Researcher: The target is an ArsR family transcriptional regulator from Actinomycetes.

Target sequence: MVVDELPCEDEQTDLLFHALADATRRDIVRRVLVQEASVSALAAHYAMSFAAVQKHVAVLERAHLVVKQRRGREQIVHGHVDALRRAARLLAALEELWRGRADRMAAVLAELDPDGGTPPDAPAPPAAPDGVPA

Starting nanobody sequence: QVQLVESGGGLVQAGGSLRLSCAASGSISSNYAAGWYRQAPGKQRELVATITSRGIPDYADSVKGRFTISRDNAKNTVYLQMNSLKPEDTAVYYCRHVIQDGDNYYDYWGQGTQVTVSS

Predicted structure:
Amino acid sequence: MVVDELPCEDEQTDLLFHALADATRRDIVRRVLVQEASVSALAAHYAMSFAAVQKHVAVLERAHLVVKQRRGREQIVHGHVDALRRAARLLAALEELWRGRADRMAAVLAELDPDGGTPPDAPAPPAAPDGVPA
Amino acid sequence: QVQLVESGGGLVQAGGSLRLSCAASGSISSNYAAGWYRQAPGKQRELVATITSRGIPDYADSVKGRFTISRDNAKNTVYLQMNSLKPEDTAVYYCRHVIQDGDNYYDYWGQGTQVTVSS
């Protein structure tokens, strides 16, 4: 088993959501999905140091949200839709778990059985998550 | 060592025009992106316009349609044509070049030029 040599799916998921948890990085992704951009053009666009922008690009690259390619004397950043599709699938799966909990809750309530059992799969009340995925 | 020299600033009436220039000293690669930024007293520096090494411009919403960024690669000079100026455009304007040299990047700022738009 080579678990130490390959990132597990949880590690890739952590990298993906960490990369998206920053407004500048989300804006970079938006821009390069519309049109590729050199690292220097990205640095010029943001009122921050080149090193800071390069750090953001590196985080995005580790998450597979962008790819850098050398083109002559420049580094060109391309958006990578497959990582975004993976994020969308993960969020949809979480929403489906919530929907499934609501269905199981309705089934439990319909039985109204005083034998006092906690249903084997009765969910904890939700913490009323709000707009987190936005 | 590269120095950026801005010129073209000054006092102008509202509705008037100015053209800023940003010349880089010495011979440098044309593989640079450039931008104009401005800072009014007591405010943060904000982006005005950028232009890529291939000449693709981008603008802040507040200046779109009034300002035009352009570049002359033979002179290593970047221009900002500012039309229909408003008192709100009053600021110190700074030029910036981000120059690529292989795997290294260099970031240069000018010292700034004052633009004052009187009402």

Modeller: All structures and binding changes here are computed predictions, not measurements.

Researcher: How does binding shift, if at all, with the nanobody mutations Ser53 to Gln in CDR2 and Arg96 to Lys in CDR3?

Modeller: Predicted binding shifts downward. Neither design has a reliable pose, so contacts cannot explain why. The starting design remains the template, the best so far and the basis for the next variant.

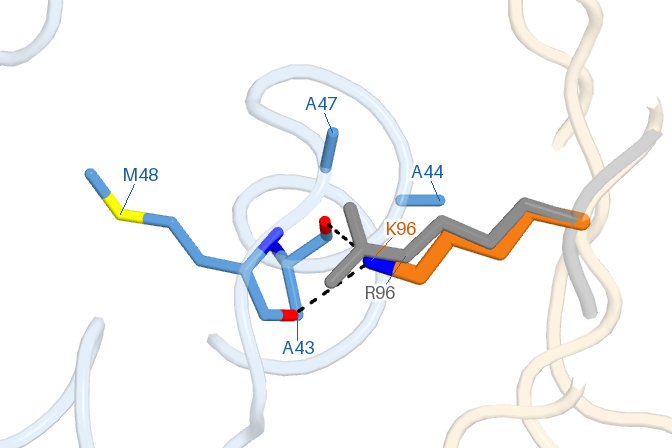
Arg96 to Lys near target Ala43 and Met48, with the old binder laid onto the new pose (old side chain gray, new orange, target residues blue). In every panel, a dashed line is a polar contact in that particular model; some don't hold up in repeat predictions, and the text doesn't count them.

Researcher: Is Thr50 to His, in CDR2, worth pursuing?

Modeller: No, it is predicted to bind worse. Histidine is bulkier, but with neither design convincingly placed, the cause is unclear.

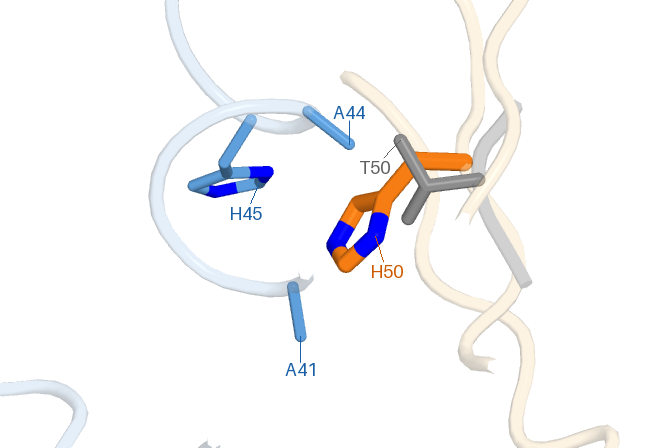
Thr50 to His near target Ala41, Ala44 and His45.

Researcher: Would one anticipate weaker binding from Arg96 to Lys, Gln100 to Glu and Tyr105 to His, all in CDR3?

Modeller: No, one would anticipate far better binding, and this becomes the template. A clear pose emerges, with Lys96 hydrogen bonding to the backbone of target Ala43 and Met48, and His105 resting against target Phe50 and Ala51. Glu100 bonds to target Ser40 and the backbone of Ser40 and Gln75, despite the like charge of target Glu74 nearby. Pairing charged groups with backbone atoms plausibly anchors the loop, though no single mutation can take the credit.

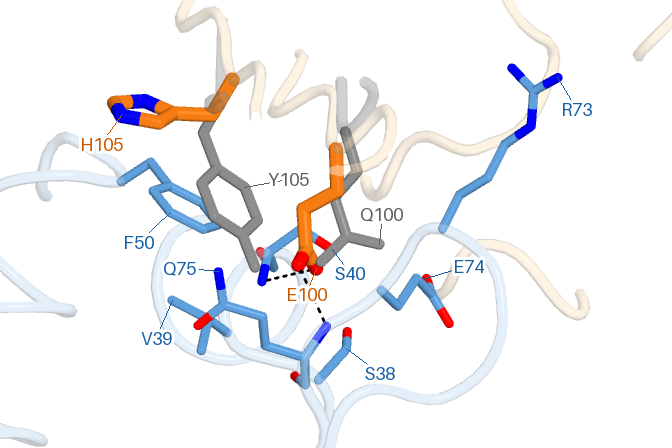
Gln100 to Glu and Tyr105 to His near target Ser40, Phe50, Glu74 and Gln75.

Researcher: What is the expected effect of Arg54 to Leu in CDR2, with Gly102 to Ser and Asp107 to Arg in CDR3?

Modeller: They are expected to diminish binding. The pose changes, losing the bonds from Gly102 and Asp107 to the target backbone at Arg73 and Phe50, respectively. Position 54, previously unengaged, meets target Trp98 and Ala102, while Arg107 forms a salt bridge with target Glu111. These contacts apparently fail to compensate.

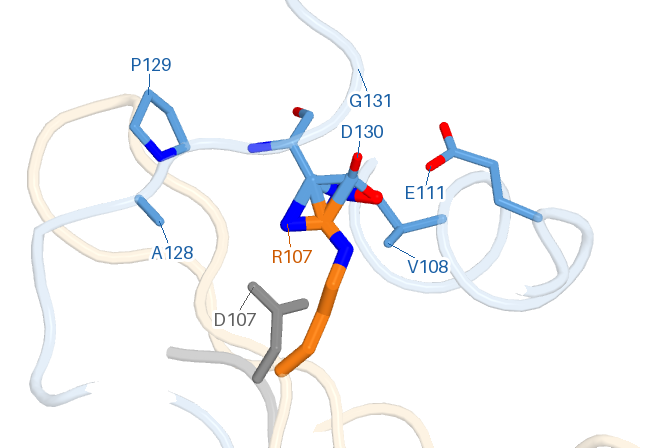
Asp107 to Arg near target Val108 and Glu111, with the old binder laid onto the new pose.

Researcher: Consider Ser53 to Gln alone. Does it raise, lower or preserve binding?

Modeller: It raises predicted binding and joins the template. Serine hydrogen bonds to target Glu74, whereas glutamine lies against that residue and bonds to target Ser40, probably thanks to its longer reach. Elsewhere, binder Ser29 gains a bond to target Arg73, and framework Tyr37 engages target His45 and Tyr46.

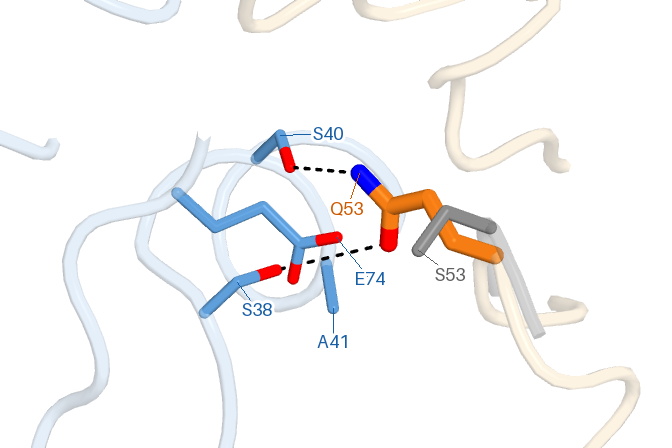
Ser53 to Gln near target Ser40 and Glu74.

Researcher: How does binding shift with Thr50 to Asn, Lys96 to Glu and His105 to Asp?

Modeller: It shifts sharply downward in the prediction, leaving no reliable pose. In the template, Thr50 touches target Ala44 and His45, and His105 touches target Phe50. Lys96 bonds to the target backbone at Ala43, Tyr46 and Met48. Glutamate cannot donate those bonds, which may contribute.

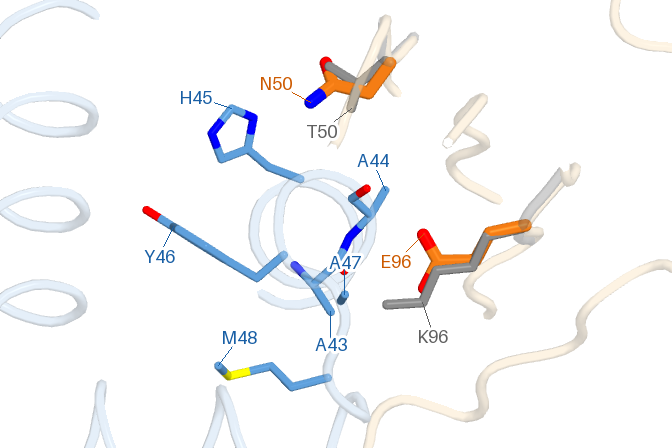
Lys96 to Glu and Thr50 to Asn, laid onto the earlier pose near target Ala43, His45 and Met48.

Researcher: Is Gln53 to Ser with Val98 to Ile, in CDR3, worth pursuing?

Modeller: No, modelled binding is far worse and the pose becomes uncertain. An earlier template holds its pose with Ser53 and differs only at 98, which implicates isoleucine. Val98 nestles among target Ser40, Ala43, Ala44 and Phe50, where isoleucine's shape may fit poorly.

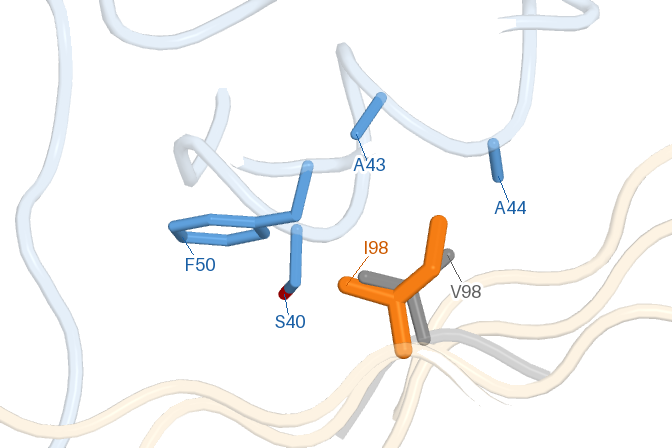
Val98 to Ile near target Ser40, Ala43, Ala44 and Phe50.

Researcher: Would one anticipate weaker binding from Asn31 to Val in CDR1, with Lys96 to Arg and Asp107 to Glu?

Modeller: Yes, much weaker binding is anticipated, with no dependable pose. Valine removes a polar group beside target Arg73 and Glu74. The other mutations preserve charge but alter the reach of side chains that bond to the target backbone. Their effects cannot be separated.

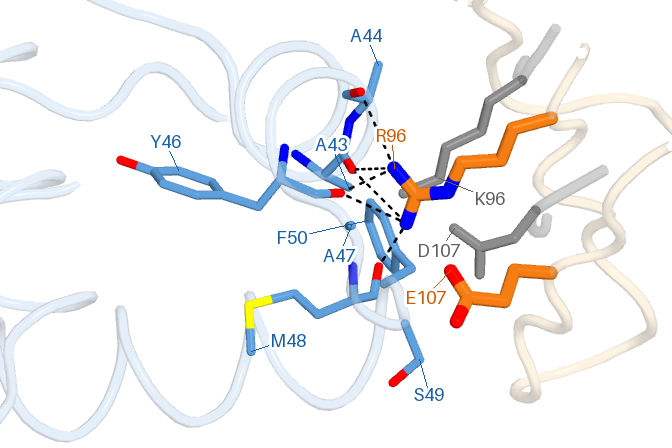
Lys96 to Arg and Asp107 to Glu near target Ala43, Met48 and Phe50.

Researcher: What is the expected effect of Gly35 to Arg, in CDR1, with Val98 to Thr?

Modeller: They are expected to diminish binding greatly, and the pose is unresolved. Gly35 only grazes target Ala44, but there may be little room for arginine. Threonine also brings a hydroxyl into valine's largely nonpolar surroundings.

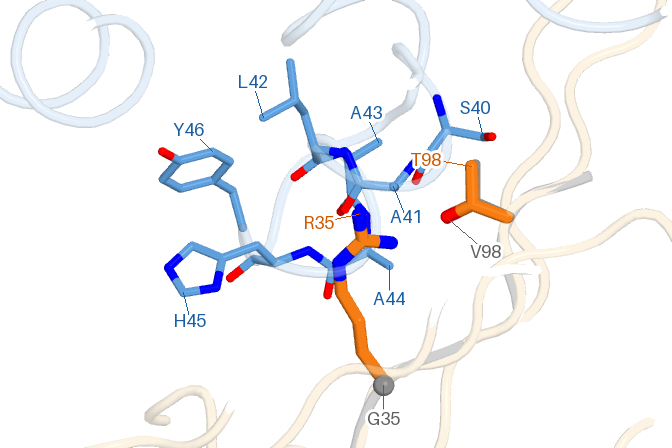
Val98 to Thr and Gly35 to Arg, laid onto the earlier pose near target Ser40, Ala43 and Ala44.

Researcher: Consider Gly35 to Tyr with Glu100 to Ile. Do they raise, lower or preserve binding?

Modeller: They lower predicted binding greatly, with no clear placement. Isoleucine cannot reproduce glutamate's hydrogen bonds to target Ser40 and Gln75, and tyrosine may crowd target Ala44. Either could be responsible.

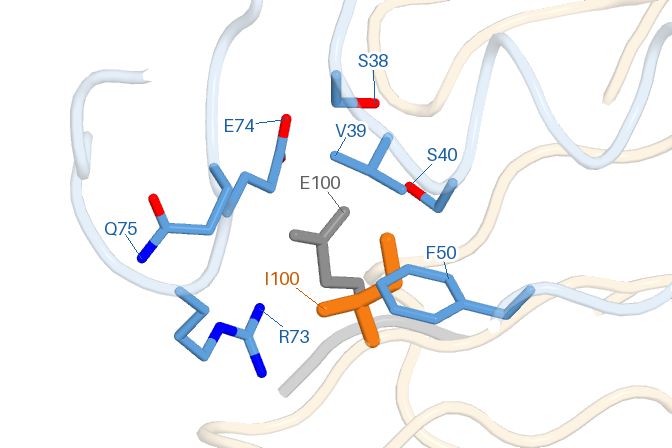
Glu100 to Ile, laid onto the earlier pose near target Ser40, Phe50 and Gln75.

Researcher: How does binding shift with Gln53 to Ser, Lys96 to Arg and Val98 to Leu?

Modeller: Computed binding shifts downward. Arg96 and Leu98 keep their predecessors' partners, while Ser53 bonds to target Glu74 instead of Ser40. Binder Tyr37 loses its hold on target His45 and Tyr46. The losses may outweigh gains elsewhere, including a bond from His105 to target Gln54.

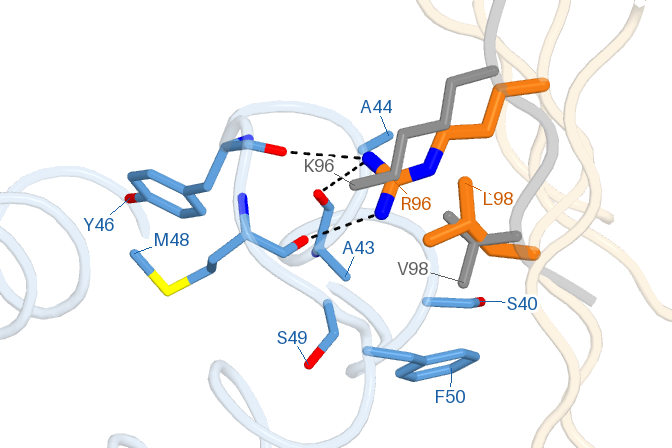
Lys96 to Arg and Val98 to Leu near target Ala43, Tyr46, Met48 and Phe50.

Researcher: Is Ser29 to Lys, in CDR1, worth pursuing?

Modeller: No, it is predicted to bind far worse, without a settled pose. Serine hydrogen bonds to target Arg73, so lysine would bring two positive charges together. Repulsion is a plausible cause.

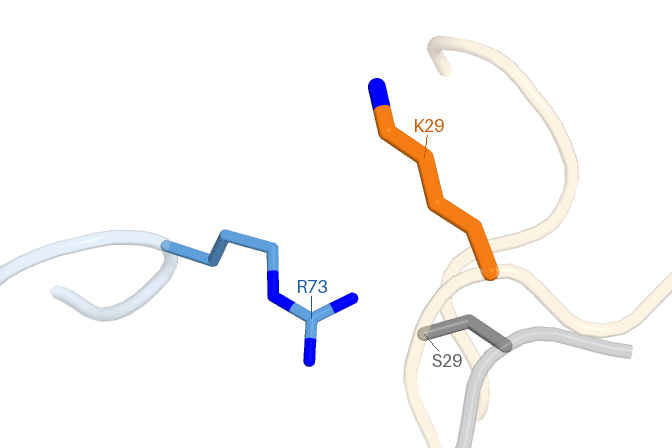
Ser29 to Lys, laid onto the earlier pose near target Arg73.

Researcher: Would one anticipate weaker binding from Gly35 to Ser with Asn104 to Asp, in CDR3?

Modeller: No, one would anticipate better binding, and both enter the template. Where glycine makes marginal contact, Ser35 sits against target Ala44 and bonds to its backbone. Binder Thr50 and Asp58 gain bonds to target His45, and Asn31 to target Glu74, although Val98 loses touch with target Ala44. Position 104 makes no lasting contact either way, but an indirect contribution remains possible.

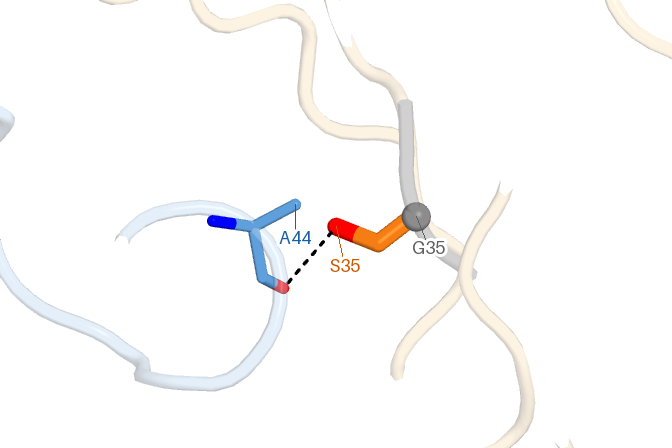
Gly35 to Ser near target Ala44.

Researcher: What is the expected effect of Thr50 to Val, Gln53 to His and His105 to Leu?

Modeller: They are expected to diminish binding greatly, leaving no trustworthy pose. Valine lacks threonine's hydroxyl for bonding to target His45, histidine may miss glutamine's bond to target Ser40, and leucine replaces a ring against target Phe50. Any of these could matter.

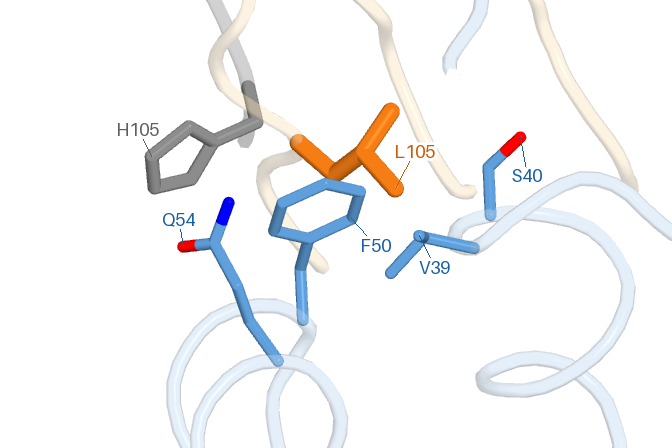
His105 to Leu, laid onto the earlier pose near target Phe50 and Gln54.

Researcher: Consider Ser35 to Phe with Glu100 to Ser. Do they raise, lower or preserve binding?

Modeller: They lower modelled binding sharply, and the placement becomes uncertain. Phenylalanine trades serine's bond to target Ala44 for bulk, while Ser100 is probably too short to bridge target Ser40 and Gln75.

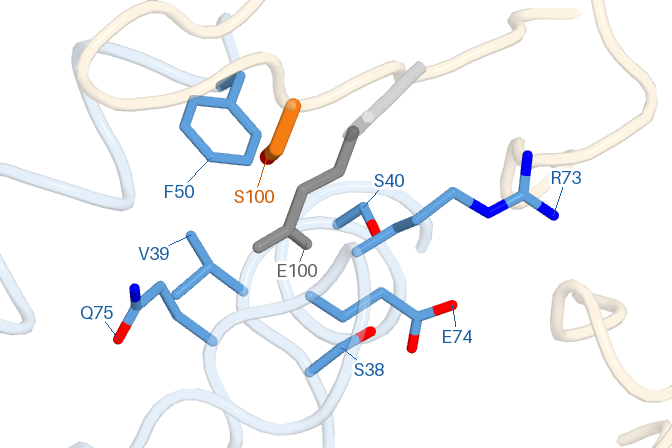
Glu100 to Ser, laid onto the earlier pose near target Ser40 and Gln75.

Researcher: How does binding shift with Asp107 to Tyr?

Modeller: Predicted binding shifts far downward. Tyrosine still touches target Ser49 but loses aspartate's packing and backbone bond at target Phe50. Binder Asn31 and Thr50 also lose contacts, despite gains at Gln53 and Val98. A short hydrogen bond acceptor seems to suit this site.

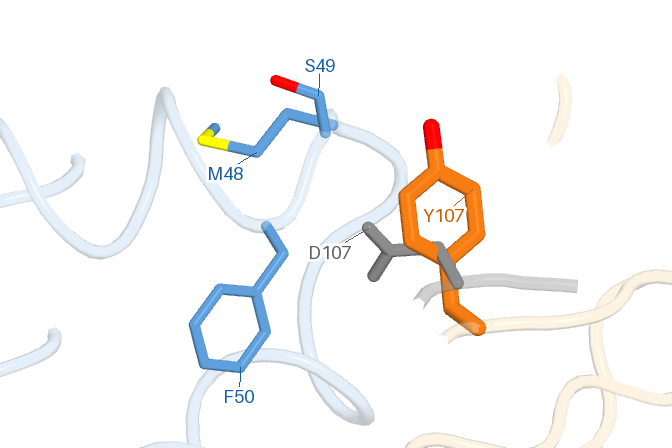
Asp107 to Tyr near target Met48, Ser49 and Phe50.

Researcher: Is the variant with Ser29 to Gly, Gly102 to Ser and Asp107 to Lys worth pursuing?

Modeller: No, it is predicted to bind far worse, with no convincing pose. Ser29 only brushes target Arg73 in this template. Serine at 102 might disturb glycine's backbone pairing with that arginine, and lysine cannot accept aspartate's bond from target Phe50.

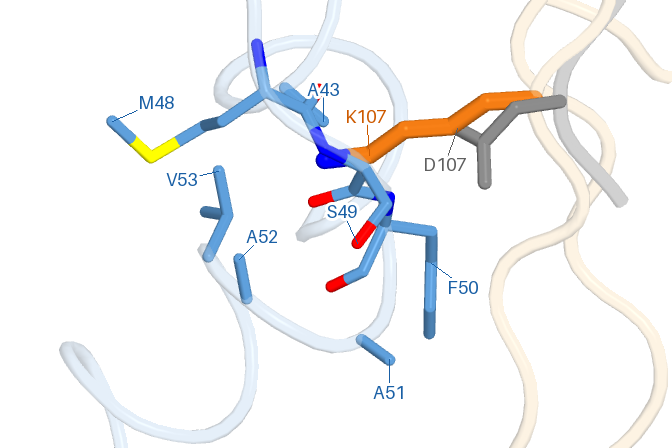
Asp107 to Lys, laid onto the earlier pose near target Ser49 and Phe50.

Researcher: Which design is best overall?

Modeller: The current template, predicted to bind far better than the start. It carries Gly35 to Ser, Ser53 to Gln, Arg96 to Lys, Gln100 to Glu, Asn104 to Asp and Tyr105 to His.

Final sequence: QVQLVESGGGLVQAGGSLRLSCAASGSISSNYAASWYRQAPGKQRELVATITQRGIPDYADSVKGRFTISRDNAKNTVYLQMNSLKPEDTAVYYCKHVIEDGDDHYDYWGQGTQVTVSS

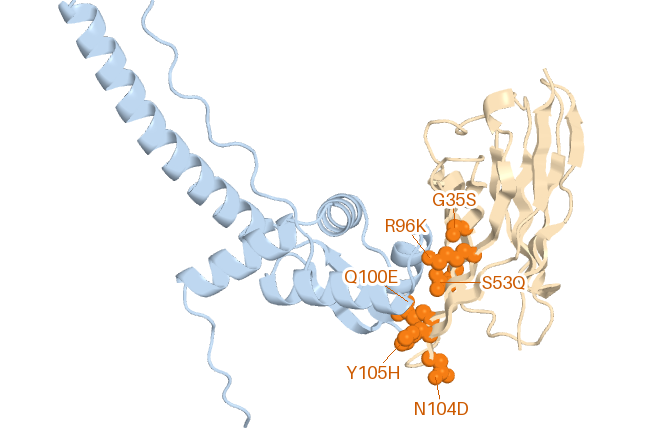
The final complex, with the target pale blue, the binder pale orange and side chains that differ from the start as orange spheres.

Researcher: What does this target want from a binder?

Modeller: The predictions favor side chains that hydrogen bond to its backbone: lysine at binder position 96, glutamate at 100, aspartate at 107, a small serine at 35 and framework Tyr37. They also favor compact Val98 and the His105 ring against target Phe50, Gln53 reaching target Ser40, and Thr50 beside target His45. Binder Gly102 pairs with the backbone of target Arg73, while Arg54, Asp58 and Asp101 form salt bridges with target Glu74, Arg31 and Arg73, respectively.

The clearest things to avoid in the binder are lysine at 29, isoleucine at 98 and tyrosine at 107. Bulk at 35, a negative charge at 96, and other replacements of Glu100, Gly102 or Asp107 also look unfavorable, though that evidence comes only from combined mutations.